Engineer: The target is stage III sporulation protein AB from Faecalibacterium: MSAAALRWAAAALLAVCGFCAGDARRQKLARRRRTLEQTIALLTRLRQEIAYRRTDLGQLYRTLAAEYSPGDSLGRAMKKAECFAGMQPPADLSLEEAACFAVCFGQLGRTDAGRACAQLDYYLRRFGVFLEKAREEERLSASMDRRLGLAAGAILGLLVL

The starting binder is a nanobody: EVQLVESGGGLVQPGGSLRLSCAASGRTSDINLMAWYRQAPGKGRELVAGIVNGEWKLYADSVKGRFTISRDNAKNTLYLQMNSLRPEDTAVYYCAAFGPGDPNQPVNSHTYADYWGQGTLVTVSS

Here is the predicted structure of the unmutated complex.
């Protein structure tokens, strides 16, 4: 293989690496958005179950934990814990989202059903705001990160030639 | 109605240590999370560390391994032990407390804390 052919192969590899790096950030943002969507779905289901005055949060936890895939970060968090209060925030979440997650689930079972539903309504609004921001970040990233990564990789590839 | 009063700020050399305290008074039985935020000059307020109901401690990546949050439930006092201080840690540090949530409370897009202290200045400079 000639030296010129090796230089062209290296340049192409750098361009591909740039594109993949940009796409990796987009995928990270998509996982965060998905985790927020699942958290909202879980809270919505909890609100429904508590509204019917079901008293066994342990049984509810086991039932709901079985409904989530271990491939999802929320599903993994639920399978590691034994109850809602012991659930660690999924690693995909930002620091503020993780703090909100921990407060929300850590207080479950400490109040009556009426106050618990009111608290869940508040947290549903909080996570709704988080989700809206995460969707916007993902949308902007999808239009920018792959282009910037490919451009950076292509520039580096040209320098290697 | 919770009142938070910070103390312990001051001037310290790089590499030094400070311990911040936050005394909570009033209806503290409703507080589920207490946290430290900081606001550097010209920047927004950011979460530094939090402690949820005695079990879960949260730290920003920039302070992990250097800062330790703790709470004395008997005194209703939140502490932040800051070690290996750097000039970029210079900021006003705020104590924050989080209640159980209330559907009538507005959602604050900048922070979600229900109660704030007045802040204590930490300056890290040689």
């Amino acid at each position: 293989m000639s030296a010129a052919a090796l230089r062209w192969a290296a340049a192409a590899l750098l361009a591909v690496c740039g594109f993949c790096a940009g796409d990796a950030r987009r995928q990270k943002l998509a996982r965060r958005r998905r985790t927020l969507e699942q958290t909202i779905a879980l809270l919505t289901r909890l609100r429904q179950e508590i509204a019917y005055r079901r008293t066994d949060l342990g049984q509810l936890y086991r039932t709901l934990a079985a409904e989530y895939s271990p491939g999802d970060s929320l599903g993994r968090a639920m399978k590691k814990a034994e109850c809602f209060a012991g659930m660690q925030p999924p690693a995909d979440l930002s620091l503020e989202e993780a703090a909100c997650f921990a407060v929300c689930f850590g207080q479950l079972g400490r109040t009556d059903a009426g106050r618990a539903c009111a608290q869940l309504d508040y947290y549903l609004r909080r996570f709704g705001v988080f989700l809206e921001k995460a969707r916007e970040e993902e949308r902007l990233s999808a239009s920018m990160d792959r282009r910037l990564g490919l451009a950076a990789g292509a520039i580096l590839g040209l320098l290697v030639l | 109605e919770v009142q938070l009063v910070e103390s312990g700020g001051g001037l310290v050399q790089p590499g030094g240590s400070l311990r911040l305290s936050c005394a909570a008074s009033g209806r503290t039985s409703d507080i589920n999370l207490m946290a430290w935020y900081r606001q550097a000059p010209g920047k927004g307020r950011e979460l530094v560390a939090g402690i949820v109901n005695g079990e879960w401690k949260l730290y920003a990546d920039s302070v992990k391994g250097r800062f330790t949050i703790s709470r004395d439930n008997a005194k209703n006092t939140l502490y932040l032990q800051m070690n290996s201080l750097r000039p970029e840690d210079t900021a006003v540090y705020y104590c924050a407390a989080f209640g159980p949530g209330d559907p009538n409370q507005p959602v604050n897009s900048h922070t979600y804390a229900d109660y704030w202290g007045q802040g204590t200045l930490v300056t890290v400079s040689s």

Where do they meet?

Analyst: On a mostly helical site, where the target's nonpolar L95, A99, A102 and V103 lie alongside its charged E96, R125, R126 and K133. All three binder CDRs and some framework take part. Numbering is sequential along each chain, with no antibody scheme, and mutations are always in the binder. The structures and binding effects are computed rather than measured, so they may be mistaken.

Engineer: W56 in CDR2 rests against target Q88 and A102. Would W56L count as affinity-maturing?

Analyst: Yes, it is predicted to mature affinity, and it becomes the baseline. Leucine settles against target P89 instead, so the smaller side chain may fit this target loop more comfortably.

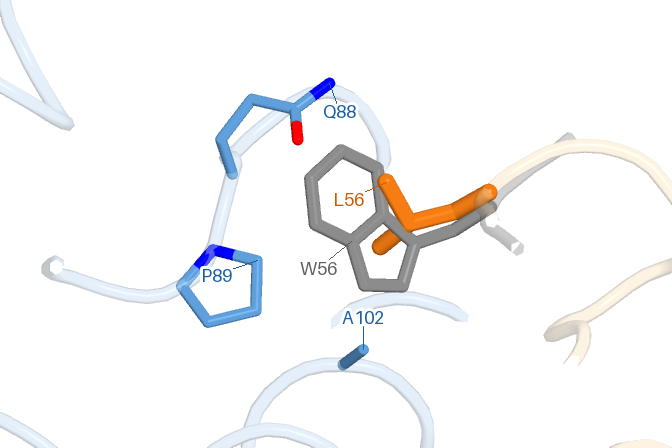
W56L near target Q88, P89 and A102, with the old side chain gray, the new one orange and target residues blue. In every panel, a dashed line is a polar contact in that particular model; a bond that most other predictions lack is treated as absent in the text.

Engineer: L33 in CDR1 contacts target V103, and N53 in CDR2 grazes target G106. Which way does binding move with L33I and N53H?

Analyst: Sharply downward in the prediction, so the baseline stays. No reliable pose emerges. Branching near the backbone or the added ring might crowd the interface, but neither mutation is isolated.

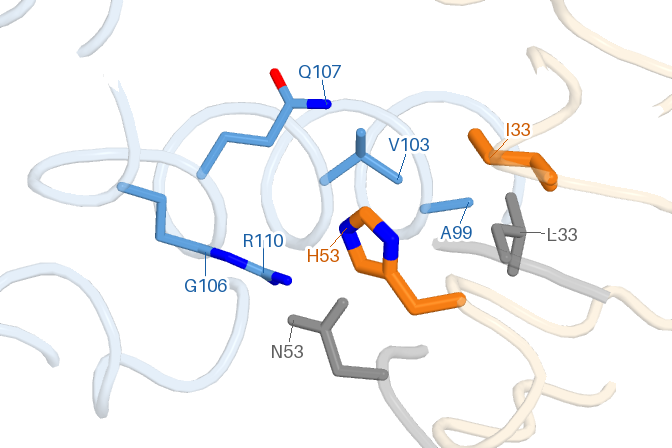
L33I and N53H with target A99, V103, G106 and Q107.

Engineer: In CDR3, P103 touches target A118, while Y112 lies against target R126 and hydrogen-bonds to the target's E96 backbone. What should I expect from P103E with Y112F?

Analyst: They are expected to enhance binding, and both carry forward. F112 packs against target E96 and R126. E103 keeps its contact and adds a backbone hydrogen bond to target R125, despite sitting near the like-charged target D121. Framework Y37 now hydrogen-bonds to target E96, so losing the hydroxyl may let that region resettle, though either mutation could be responsible.

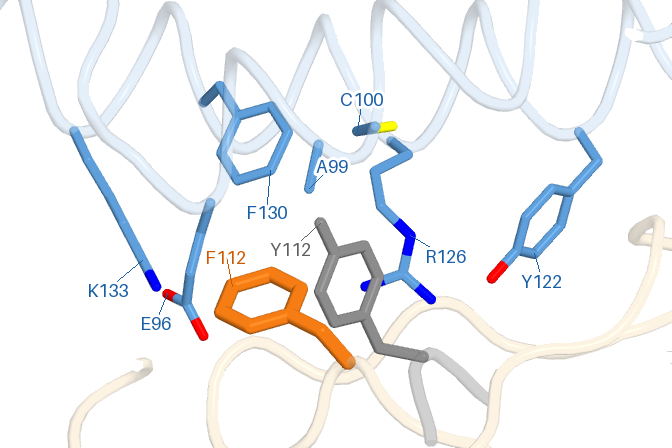
Y112F among target E96, A99, C100 and R126.

Engineer: L56 sits on target P89, and P106 in CDR3 brushes target Y122. Do L56Y and P106M make a better binder?

Analyst: No, a far worse one by prediction, and both are dropped. Y56 hydrogen-bonds to target Q88 and touches target P89 and A102, but M106 finds no lasting partner, and binder N32 and F98 lose target V103. The local gains may come at the expense of the overall fit.

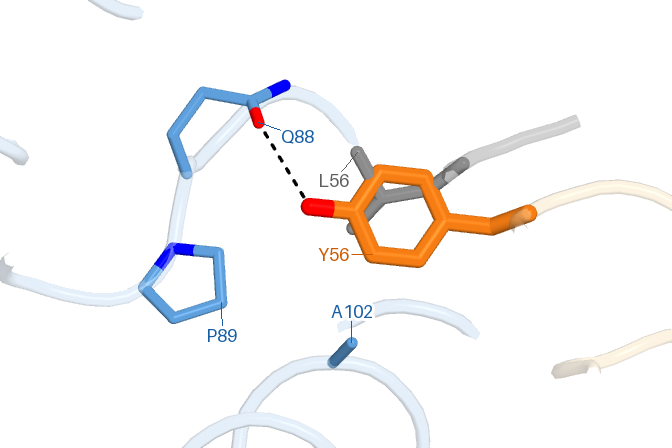
L56Y beside target Q88, P89 and A102.

Engineer: Y59 in CDR2 skims target L95. In CDR3, G101 skims target Q119, Y122 and Y123, while P100 and S109 make backbone hydrogen bonds to target Y123 and K133. Would Y59L, P100H, G101W and S109Q mature affinity?

Analyst: No, predicted affinity erodes severely, and the baseline stands. With no dependable pose, I can only suggest that neighboring bulky rings and a lost proline distort CDR3.

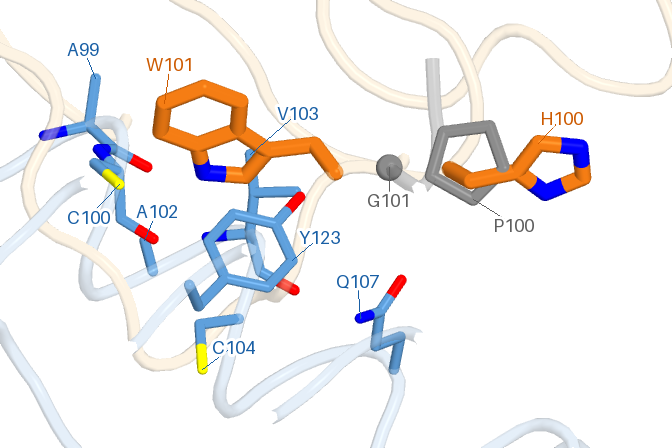
P100H and G101W laid onto the earlier design's pose, near target V103, Q107 and Y123.

Engineer: N32 in CDR1 touches target V103, and G101 still makes only glancing contact. E103 meets target A118 and R125, and F112 meets target E96 and R126. Where does binding go with N32L, G101P, E103P and F112L?

Analyst: Upward: modelled binding improves, and this is the new baseline. L32 spans target V103 and Q107, P101 lies against target Y122 and Y123, and the restored P103 keeps target A118. L112 covers target A99 and C100, with a backbone hydrogen bond to target E96. Closer nonpolar packing, a stiffer loop and relief of charge repulsion could all contribute.

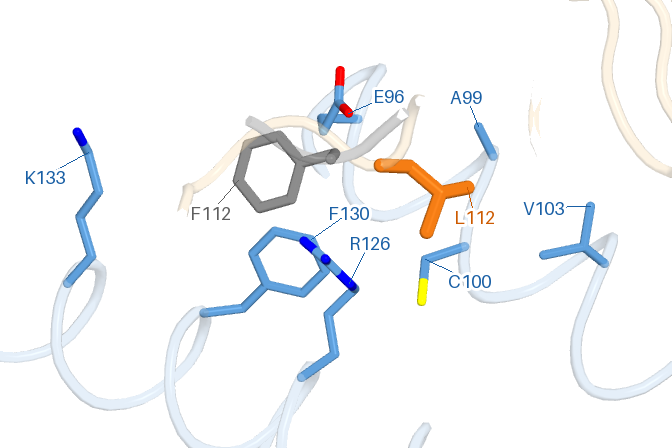
F112L among target E96, A99, C100 and R126.

Engineer: In CDR3, F98 contacts target V103, Y122 and Y123, N104 grazes target R125, Q105 engages target Y122 and R125, and L112 covers target A99 and C100. What is the expected effect of F98L, N104Y, Q105R and L112F?

Analyst: Essentially none is expected, so the baseline remains. L98 keeps only target V103, and Y104 and R105 make little contact, but F112 adds packing against target E96 and R126. Gains and losses may cancel.

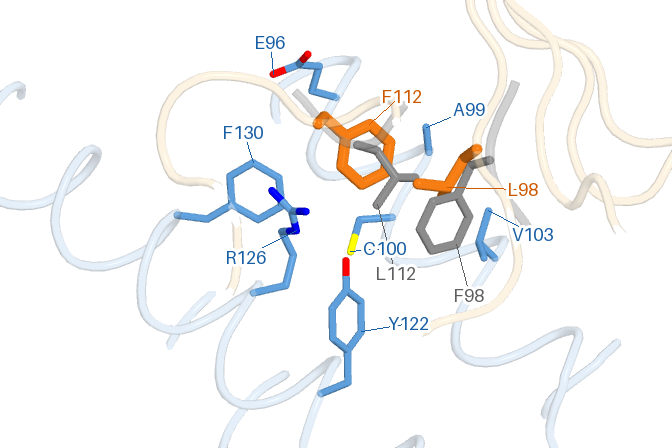
L112F and F98L with target E96, C100, V103, Y122 and R126.

Engineer: L58 in CDR2 rests on target A99, Y59 brushes target L95, and S109 and T111 make backbone hydrogen bonds to target R126. Is the binder better with L58I, Y59R, S109K and T111H?

Analyst: No, it is predicted to be about the same, and none is kept. I58 adds target L95, which R59 only brushes. K109 reaches target V129 and K133, and H111 preserves the backbone bond. Isoleucine resembles leucine, and backbone bonds can survive side-chain swaps, which may explain the tolerance.

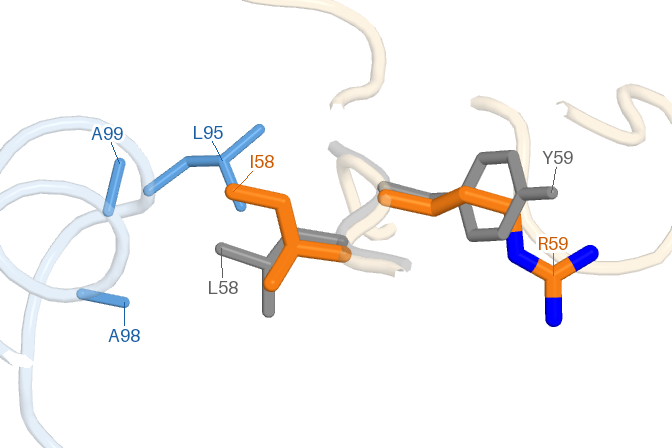
L58I and Y59R beside target L95, A98 and A99.

Engineer: N53 lightly touches target A102, G106 and Q107, and A113 in CDR3 grazes target E96. L58 and T111 meet target A99 and R126. Would N53H, L58D, T111N and A113L be affinity-maturing?

Analyst: No, computed affinity erodes greatly, and the baseline holds. There is no trustworthy pose. A carboxylate against nonpolar target A99 is a plausible cost. N53H also recurs from an earlier poor design, again alongside other mutations.

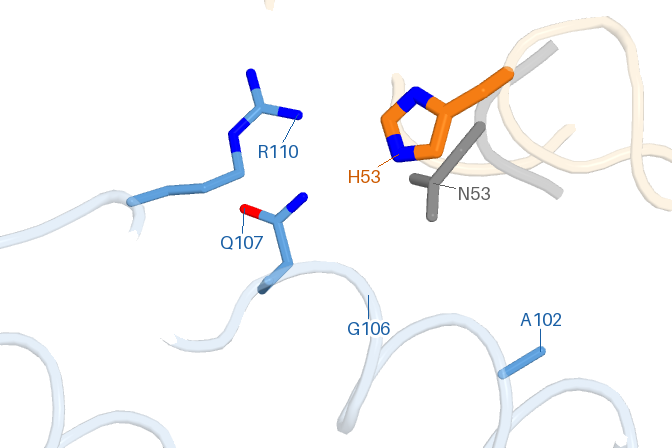
N53H laid onto the earlier design's pose, near target A102, G106, Q107 and R110.

Engineer: F98 and P101 share target Y122 and Y123, Y59 skims target L95, and L112 covers target A99 and C100. Which direction does binding take with Y59L, F98W, P101G and L112F?

Analyst: Downward: predicted binding deteriorates, so these are left behind. L59 changes little and F112 stays engaged, but W98 has no stable contact and G101 scarcely reaches target Y122. Lost packing on the target's tyrosines is a likely cause.

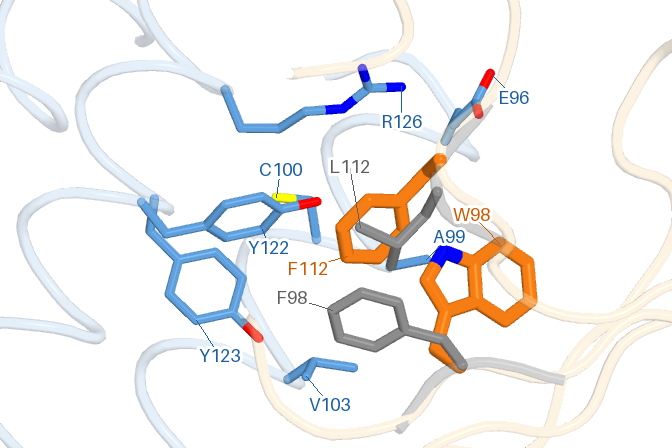
L112F and F98W with target E96, C100, V103, Y122 and Y123.

Engineer: V52 in CDR2 fits against target A102 and V103. P100 grazes target Q119, P103 touches target A118, and S109 bonds to target R126. What do you expect from V52W, P100E, P103Q and S109W?

Analyst: They are expected to diminish binding greatly, leaving the baseline unchanged. The binder has no convincing placement. Tryptophan may be too large for the valine's space, though losing the prolines could also loosen CDR3.

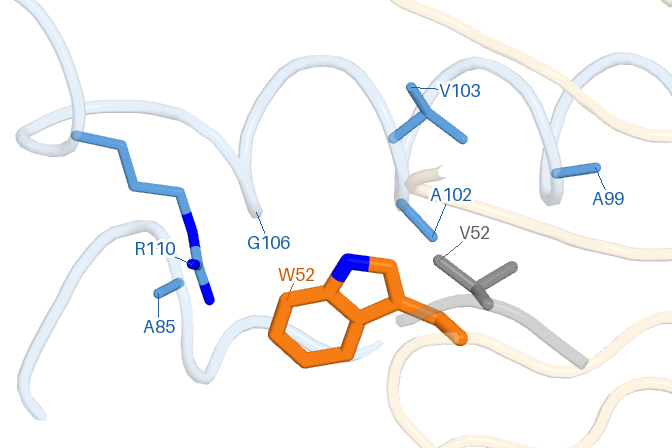
V52W near target A99, A102, V103 and G106.

Engineer: H110 in CDR3 leans on target K133. Does H110Y make a better binder?

Analyst: No, the prediction is much the same, so histidine stays. Y110 hydrogen-bonds to target R32, S94 and E97, makes a backbone bond to target R126, and packs against target E96, F130 and K133. These contacts don't explain the flat result. Perhaps the new bonds merely replace bonds to water.

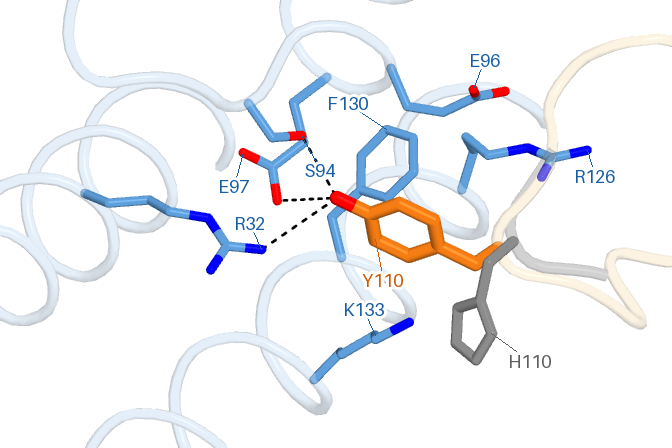
H110Y among target R32, S94, E96, E97, F130 and K133.

Engineer: Y59 and A113 only brush target L95 and E96, respectively. Would Y59F with A113E mature affinity?

Analyst: No, modelled affinity erodes sharply, and neither is adopted. F59 still brushes target L95, E113 has no steady partner, binder Y37 loses target E96, and binder F98 loses target V103. Repulsion between the new glutamate and target E96 is plausible, though not isolated here.

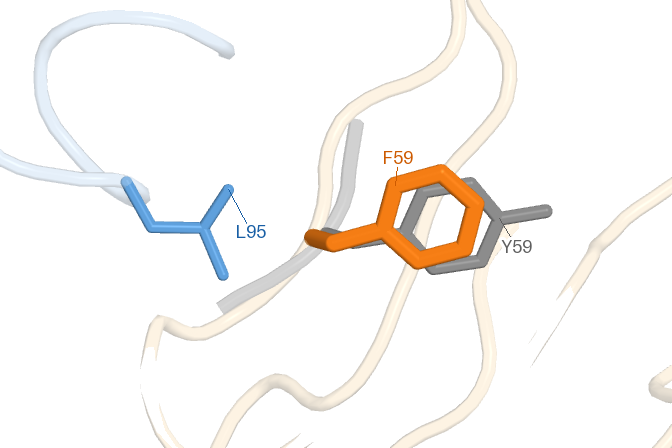
Y59F beside target L95.

Engineer: L58 rests on target A99. Which way does binding move with L58F alone?

Analyst: Steeply downward in the prediction, so leucine stays. No reliable pose results. Since isoleucine is tolerated in an earlier combination, this spot probably has room for an aliphatic side chain but not an aromatic ring.

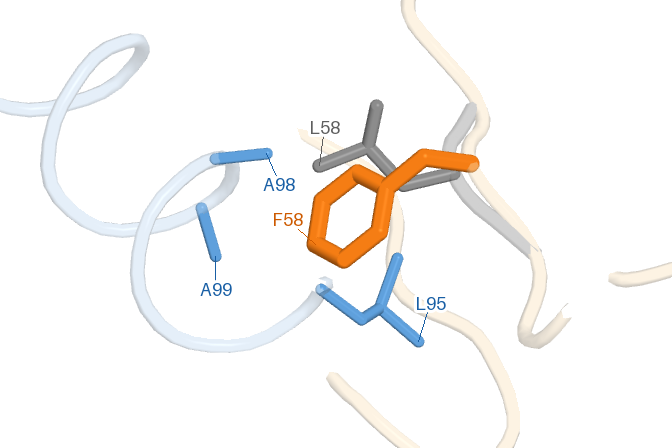
L58F laid onto the earlier design's pose, beside target L95, A98 and A99.

Engineer: F98 packs against target V103, Y122 and Y123. Lighter contacts join L33 to target A99 and V103, P100 to target Q119, and P106 to target Y122. What is expected from L33Q, F98Y, P100L and P106S?

Analyst: Binding is expected to diminish greatly, so the baseline stands. Q33 meets target V103 and L100 makes glancing contacts, but Y98 and S106 hold none steadily. Binder Q105 also loses its bond to target R125. The added hydroxyl or the missing prolines may displace CDR3.

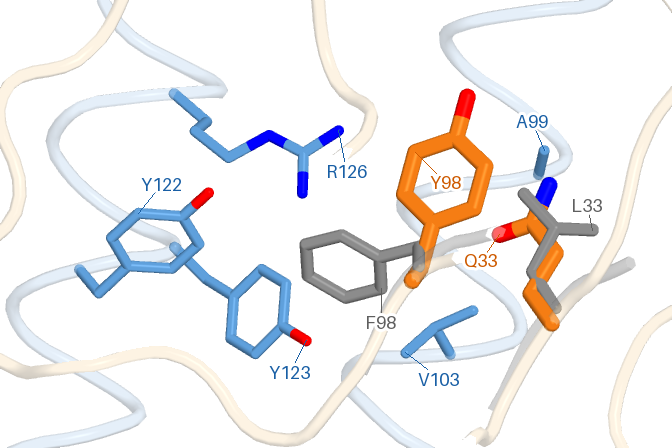
F98Y and L33Q with target A99, V103, Y122 and Y123.

Engineer: V107 in CDR3 nestles among target Y122, R125, R126 and V129. Does V107D improve the binder?

Analyst: No, it is predicted to be worse, and valine remains. D107 only grazes target Y122, and binder Q105 loses its contacts too. Despite the arginines' charge, this patch seems to favor nonpolar packing, probably along their hydrocarbon stems.

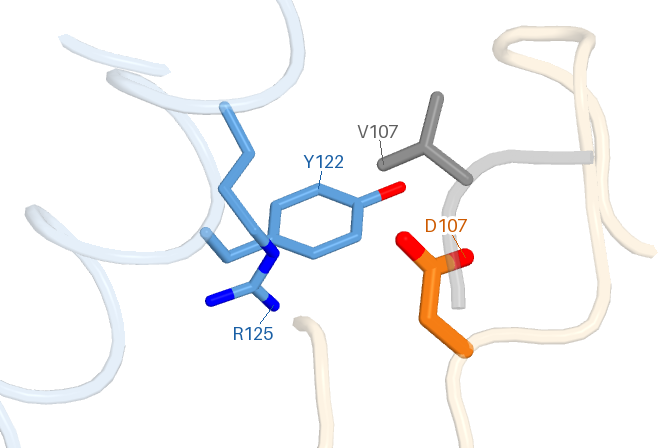
V107D near target Y122 and R125, with the old binder laid onto the new pose.

Engineer: L112 covers target A99 and C100 and makes a backbone hydrogen bond to target E96. Would L112Q be affinity-maturing?

Analyst: No, predicted affinity erodes heavily, and leucine is retained. Q112 merely brushes target R126, while binder Y37 and F98 lose target E96 and V103, respectively. A polar amide probably suits this nonpolar patch poorly and unsettles its neighbors.

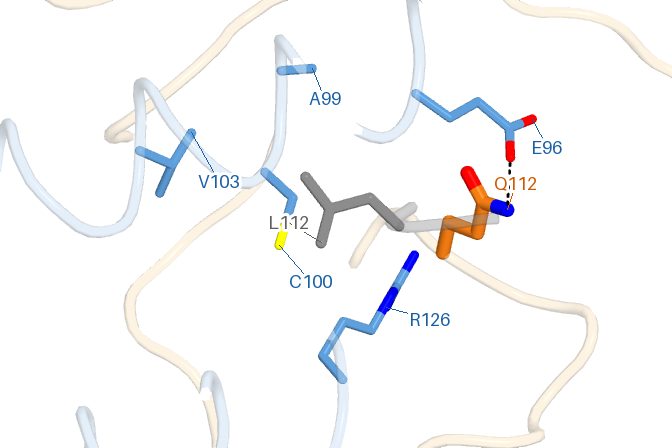
L112Q among target E96, A99, C100, V103 and R126.

Engineer: Which design is best overall?

Analyst: The one carrying N32L, W56L, G101P and Y112L relative to the start. It has a confidently modelled interface and is predicted to bind far better than the starting design. Its sequence is: EVQLVESGGGLVQPGGSLRLSCAASGRTSDILLMAWYRQAPGKGRELVAGIVNGELKLYADSVKGRFTISRDNAKNTLYLQMNSLRPEDTAVYYCAAFGPPDPNQPVNSHTLADYWGQGTLVTVSS

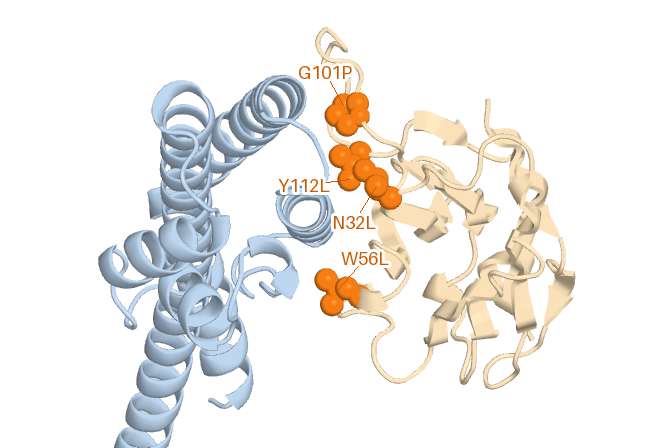
The whole final complex, with the target pale blue, the binder pale orange and side chains that differ from the start as orange spheres.

Engineer: What does this target want from a binder?

Analyst: The predictions favor moderately sized nonpolar side chains. Single mutations give the clearest support, for binder L56 on target P89, L58 on target A99, V107 among target Y122, R125, R126 and V129, and L112 on target A99 and C100. Isoleucine at 58 and phenylalanine at 112 appear tolerable in combinations.

Grouped mutations suggest, less certainly, keeping binder L32 and V52 on target V103, binder F98 and P101 against target Y122 and Y123, and the bond from framework Y37 to target E96.

The predictions disfavor aromatic bulk at binder positions 56 and 58, aspartate at 107 and glutamine at 112, and possibly histidine at 53, larger rings at 98 and an acid at 113. They favor a snug nonpolar fit over simply adding hydrogen bonds.